# Reading a nanobody interface on an HPt domain, swap by swap

The surface this nanobody covers is a mostly helical face of an HPt domain-containing protein from Flavobacteriaceae, where nonpolar side chains are bordered by acidic and basic ones. The sequence shown may be just one domain of that protein.

Target: MGVYSIQKIDELSGGDADFALSIIQVFLEETPQDMYSLEQAIAAENHTLIYQAAHKIKPNVDLLGMVRTHQLILGIEQQGRSNGDLQQIRSDFAESKELLAKAMEQIKVDYKLD

Starting nanobody: QVQLVETGGGLVQAGGSLRLSCAASGNSSIRIFEGWFRQAPGKQRELVAAISERGTTNYADSVKGRFTISRDNTKGSVYLQMNSLKPEDTAVYYCAAIVYDDPIGLQRYWGRGTQVTVSS

Co-folded model of the target and the binder:
């Protein structure tokens, strides 16, 4: 299982390389902001904000074929919605953050981006 | 299900302007990307402009500085302002969207297209 996959992007872009690249560049630009928002929501122990932040990240990790990260973000989203276990949320967030960092670094290498 | 309908195409003289609109209808949760593509006869469909849910924009090199993509978040409509039109801009223009619908997941939708013809 790879760190990320562009299979869904290729399918959704219809094989248009410029569109695929634009999706990837937006992911790299926007994901740090989204992860920061989720981190701040968790630090505030605010389940509503946790839900909202995870909800925003969810489509992007799915789009990049990040199966484990998507599963973790789904769990965080559900725990935010249900006023769930903050310790589980913190644990899942820590793993998500590590996986996202690895994926973003690999994408930058693969696409020669800074 | 999302339906996309383009309007605003037509015949225009070189140097002129047109504004394309894309109206979206139907059930959808999150529109991740919206964009405009074009296809001239005998050519492959190509990206013209894209806009993310947060407003990050990308343009094909051939249209930078002349075309502007924008979105009205209140209506959920996407626009393409095309200025300084050239005969090589002649094509069918398609609106497209990538949508995330719980629990279905990621879906792509295309409009039916609108003809833009730029006469010299």

Numbering runs sequentially along each chain and follows no antibody scheme. Every structure and binding effect described here comes from computation, not measurement. Each mutant is built from, and compared with, the working design, meaning the best one so far. Swaps always name binder residues.

## 1. R54Q+D102G+L106F

In CDR2, R54 forms a salt bridge with target D34 and meets E30 and Q33, but lies near the like-charged K56. In CDR3, D102 pairs with target K58 close to the acidic E77, and L106 touches target L12, D62 and L63.

The mutant scores level with the start and is not kept. Q54 hydrogen-bonds to target D34, G102 makes no steady contact, and F106 additionally reaches target K8 and P59. Extra packing may offset the lost salt bridges.

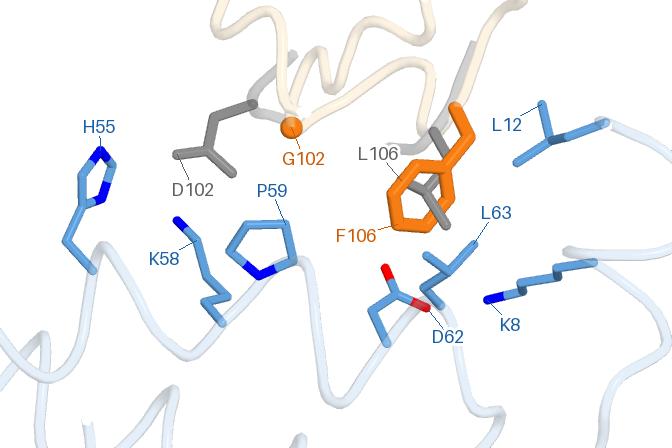
L106F and D102G near target K8, L12, K58, P59, D62 and L63, with old side chains gray, new ones orange and target residues blue. The close-ups each come from a single predicted structure, whose polar contacts are dashed; the text goes by what most predictions agree on, which may be fewer bonds.

## 2. R108M

R108, in CDR3, lies against target L12 and hydrogen-bonds to the backbone of E11 and L12.

The modelled interface improves, and this becomes the working design. M108 gives up those bonds but touches both L12 and F19 of the target. A flexible, uncharged side chain probably suits this greasy patch better than a charge that is costly to strip of water.

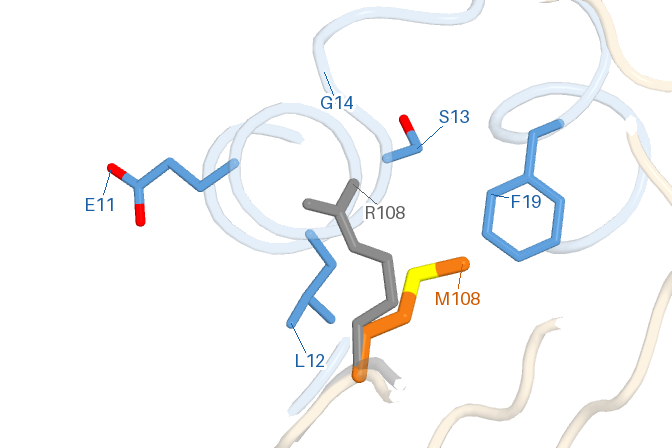
R108M beside target E11, L12 and F19.

## 3. S52Q

S52, in CDR2, touches target V26 and hydrogen-bonds to E30.

The calculation strongly disfavors the swap. Q52 still meets target V26, but bonds to the backbone of S22 instead of to E30. Serine's short reach seems to place its hydroxyl well for the carboxylate, where a longer side chain may not fit.

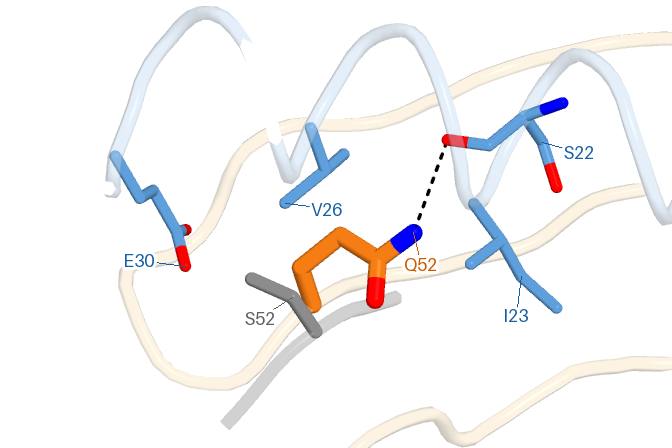
S52Q with target S22, V26 and E30.

## 4. R54S+D102E+M108R

R54 bridges to target D34, D102 pairs with target K58, and M108 covers target L12 and F19.

This mutant scores far below the working design. S54 hydrogen-bonds to target K56 and loses D34, E102 keeps its salt bridge, and R108 loses target F19. Undoing the methionine swap probably contributes, though the other changes may share the blame.

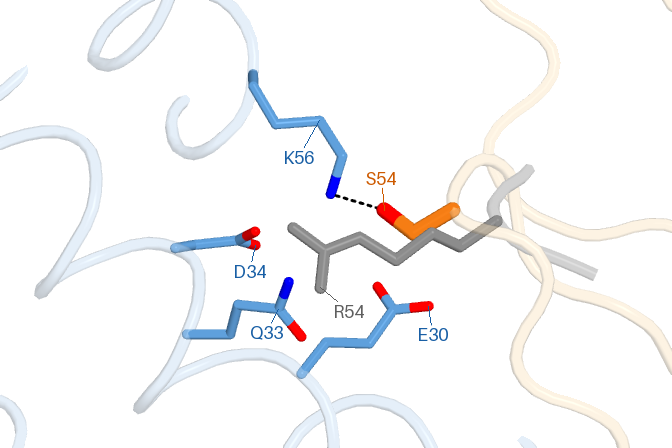
R54S near target E30, Q33, D34 and K56.

## 5. I32M

I32, in CDR1, rests on target P59.

The modelled interface is essentially unchanged, so isoleucine stays. M32 extends to target N60 and L63, while binder Y100 loses its hydrogen bond to target H70. Touching more residues does not by itself raise predicted affinity.

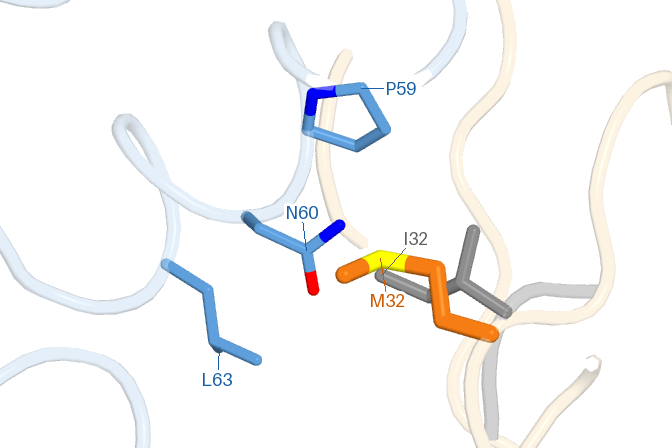
I32M with target P59, N60 and L63.

## 6. R54Y

R54 lies along target E30 and Q33, with its charge paired to D34 and close to K56.

The modelled interface deteriorates. Y54 contacts target E30 and K56 but has no link to D34. A bulky ring may be a poor exchange for a salt bridge among these charged residues, although mutant 1 suggests the bridge is not indispensable.

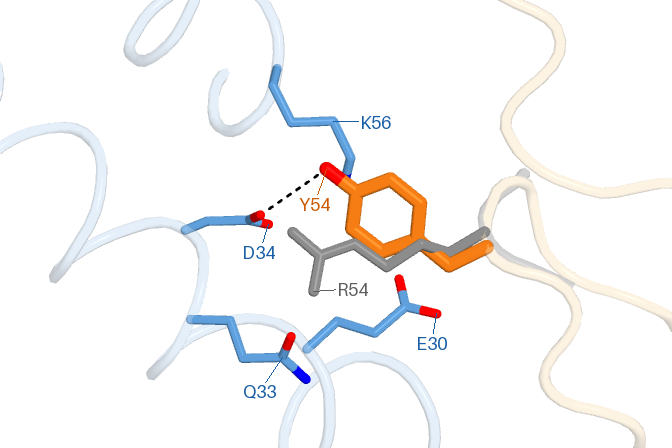
R54Y among target E30, Q33, D34 and K56.

## 7. Y100H

Y100, in CDR3, contacts target K58, P59 and D62 and hydrogen-bonds to H70.

The calculation has no clear preference, and tyrosine remains. H100 keeps the same packing and hydrogen-bonds to target D62 instead of H70. The smaller polar ring appears to do an equivalent job.

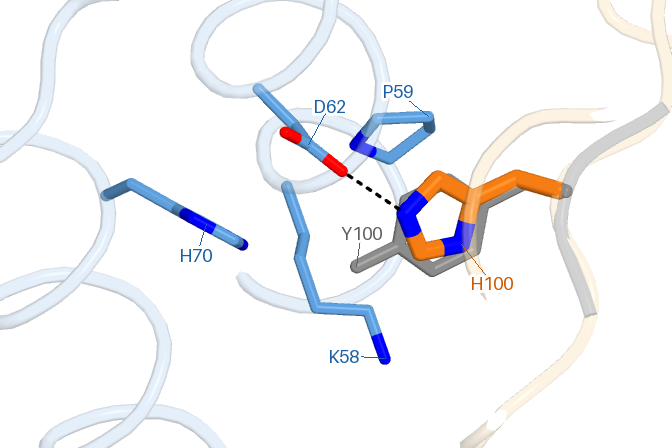
Y100H with target K58, P59, D62 and H70.

## 8. R54T+T56N

R54 reaches target E30, Q33 and D34. Its CDR2 neighbor T56 touches target V26 and hydrogen-bonds to E30.

The pair scores below the working design. T54 bonds to target E30, and N56 to E29 and E30, but the D34 salt bridge and the V26 contact disappear. The new hydrogen bonds may not repay those losses, since polar groups on a surface can bond to water anyway.

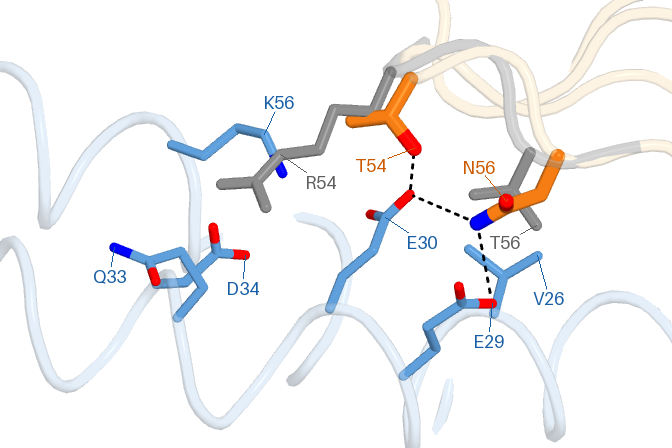
R54T and T56N near target V26, E29, E30 and D34.

## 9. Y100R

Y100 lays its ring against target K58, P59 and D62, and bonds to H70.

Arginine is disfavored by the calculation. R100 keeps none of these contacts and puts a positive charge near target K58. Repulsion, along with losing touch with target P59, is the likely cost.

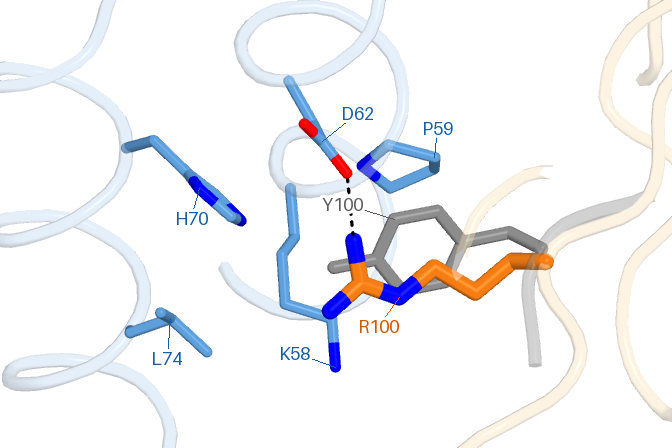
Y100R near target K58, P59, D62 and H70.

## 10. I32F+R54P+N58I

I32 touches target P59, and R54 bridges to target D34. Binder N58, in CDR2, touches target S22 and hydrogen-bonds to Q25.

The modelled interface deteriorates sharply. F32 spreads to target N60 and L63, P54 meets target E30 and K56, and I58 lies on target S22 and V26. The polar links to target D34 and Q25 are gone, and proline may strain the loop, but no single cause can be picked out.

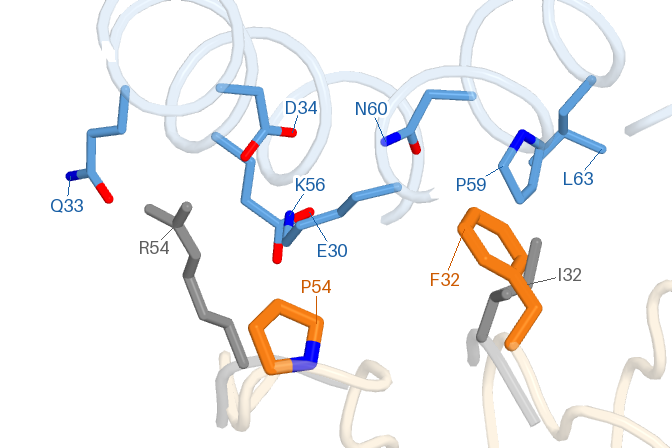
R54P and I32F with target E30, D34, K56, P59, N60 and L63.

## 11. Y100T

Y100 spans target K58, P59 and D62, with its hydrogen bond going to H70.

The mutant scores about the same as the working design, which is retained. T100 touches only target P59. Evidently the ring is dispensable in the model, which suggests that arginine's trouble was its charge or its failure to meet that proline.

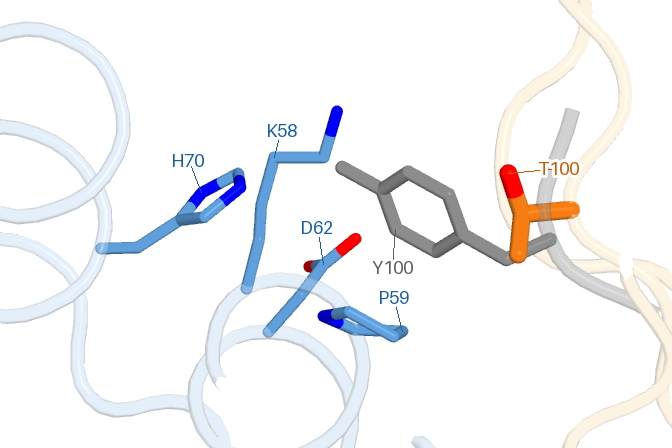
Y100T beside target K58, P59, D62 and H70.

## 12. M108L

M108 sits against target L12 and F19.

Leucine scores below methionine. L108 keeps target L12 but loses F19, and binder I98 also slips off target L12. Being hydrophobic is apparently not enough: methionine's longer, unbranched chain may fit the patch better.

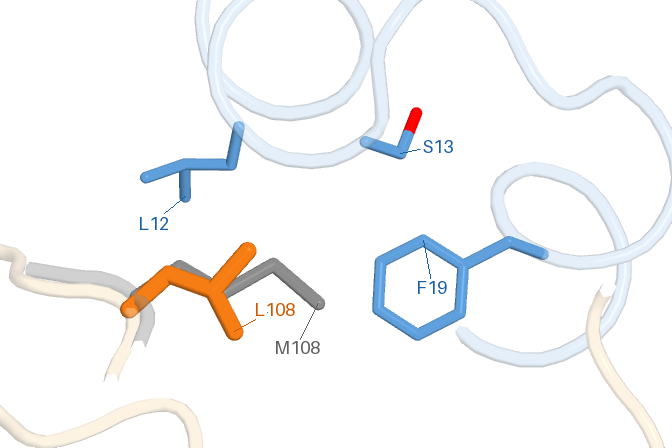
M108L with target L12, S13 and F19.

## 13. F33Y+N58K

F33, in CDR1, contacts target I23 and V26. Binder N58 touches target S22 and hydrogen-bonds to Q25.

The calculation favors the pair, and both swaps enter the working design. Y33 keeps the old contacts and adds target L63. Binder K58 runs along target S22, Q25 and V26 and forms a salt bridge with E29. Lysine plausibly offers both a nonpolar stem for the helix and a charged tip for the acid, but neither swap is tested alone.

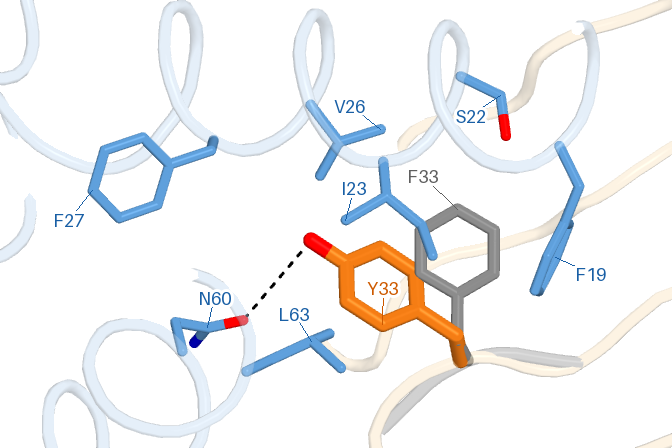
F33Y among target F19, S22, I23, V26 and L63.

## 14. I32L

I32 has target P59 as its only steady partner.

The modelled interface holds steady, and the swap is not adopted. L32 makes the same contact. Taken with methionine, this suggests that the position accepts medium-sized hydrophobic residues of various shapes.

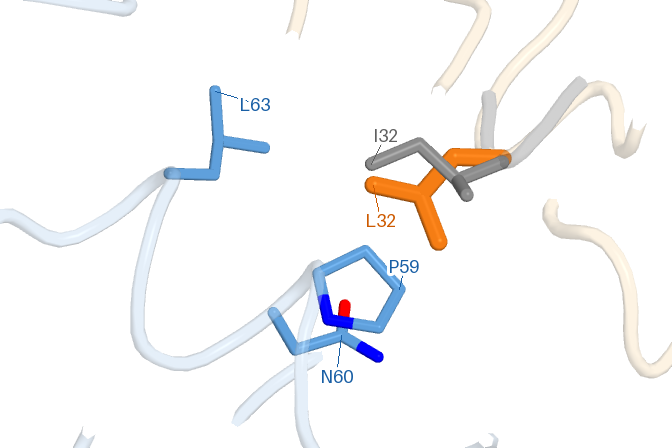
I32L near target P59, N60 and L63.

## 15. S52L+I98L+Q107K

S52 hydrogen-bonds to target E30. In CDR3, I98 contacts target L12, F19 and L63, while Q107 only grazes target L12.

The combination is heavily disfavored by the calculation. L52 touches target V26 but cannot bond to E30, L98 loses target F19, and K107 remains peripheral. Binder L47 also loses target F19. The result echoes S52Q, though poorer coverage of that phenylalanine could matter too.

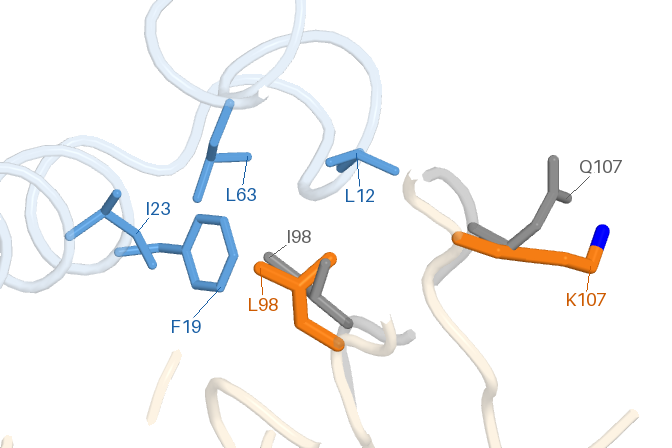
I98L and Q107K with target L12, F19, I23 and L63.

## 16. R54G+T57A+L106F

R54 meets target E30, Q33 and D34, close to K56. T57, in CDR2, has no steady target contact, and L106 touches target D62 and L63.

This mutant scores above the working design and replaces it, with all three swaps. F106 adds target K8, L12 and P59, G54 scarcely reaches target E30, and A57 stays clear of the target. The broad ring is a plausible source of the gain, and glycine removes a like-charge encounter along with the salt bridge. However, L106F also appears in the neutral mutant 1, so it cannot take sole credit.

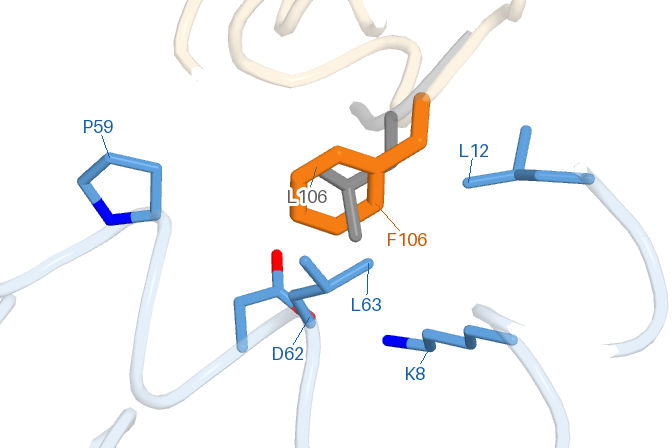
L106F with target K8, L12, P59, D62 and L63.

## 17. Y33N+G54I+K58R

Y33 now contacts target F19, S22, I23 and V26, hydrogen-bonding to S22 and to the backbone of S22 and I23. G54 just brushes target E30, and binder K58 pairs with target E29.

The modelled interface deteriorates greatly. N33 retains only target I23, I54 leans on target E30, and R58 hydrogen-bonds to target Q25 without bridging to E29. Losing the ring and the salt bridge probably hurts, though the shares are unknown.

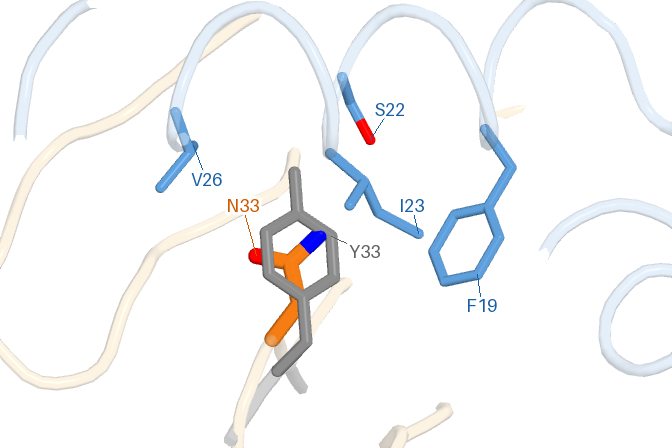
Y33N beside target F19, S22, I23 and V26.

## 18. K58Q+M108I

Binder K58 lies along target S22, Q25 and V26 and pairs with E29. M108 contacts target L12 and F19.

The mutant scores below the working design and is dropped. Q58 has no salt bridge and only skims the helix, whereas I108 keeps both of methionine's partners. The contacts point toward position 58, but a poorer fit of the branched isoleucine cannot be excluded.

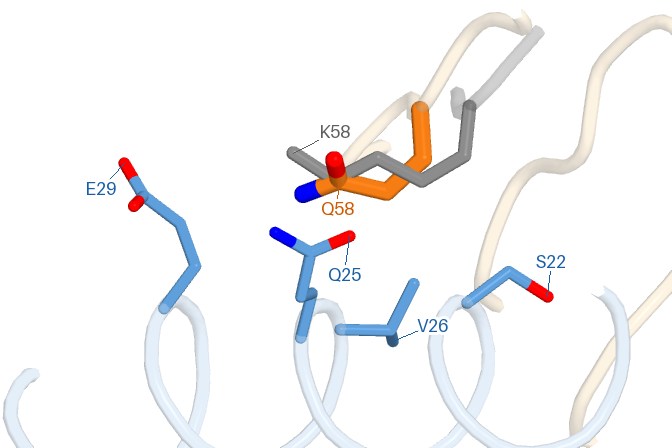
K58Q with target S22, Q25, V26 and E29.

## The resulting design

The best design overall is mutant 16, which carries F33Y+R54G+T57A+N58K+L106F+R108M. It scores far above the start, and its interface is predicted with confidence.

Final nanobody: QVQLVETGGGLVQAGGSLRLSCAASGNSSIRIYEGWFRQAPGKQRELVAAISEGGTAKYADSVKGRFTISRDNTKGSVYLQMNSLKPEDTAVYYCAAIVYDDPIGFQMYWGRGTQVTVSS

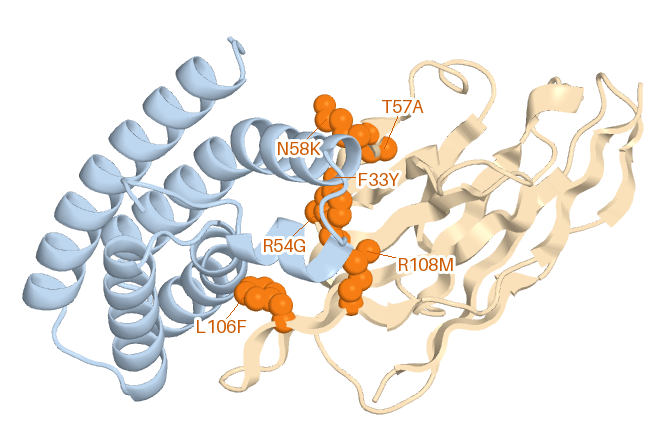
The whole final complex, with the target pale blue, the binder pale orange and side chains that differ from the start as orange spheres.

## What this target wants from a binder

The predictions favor nonpolar coverage of target L12, F19 and L63. Methionine at binder position 108 has the most direct support, scoring above both arginine and leucine. Binder I98, F106 and the framework residues F37 and L47 complete this coverage, though none is tested alone.

Along the target helix from S22 to E30, the predictions favor side chains that combine fit with a well-placed polar group. The clearest case is the small serine at binder position 52, bonding to target E30. Support for an aromatic ring at binder position 33, threonine at 56 and a lysine at 58 that reaches target E29 comes from combined swaps.

Near target P59 the model is more tolerant: binder position 32 accepts isoleucine, leucine or methionine, and position 100 accepts tyrosine, histidine or threonine. Binder position 54 can do without its salt bridge in some combinations, although tyrosine there is disfavored.

The predictions argue against enlarging binder S52, placing arginine at 100 beside target K58, and returning arginine to 108. They also counsel caution with changes that uncover target F19 or break the pairing with target E29.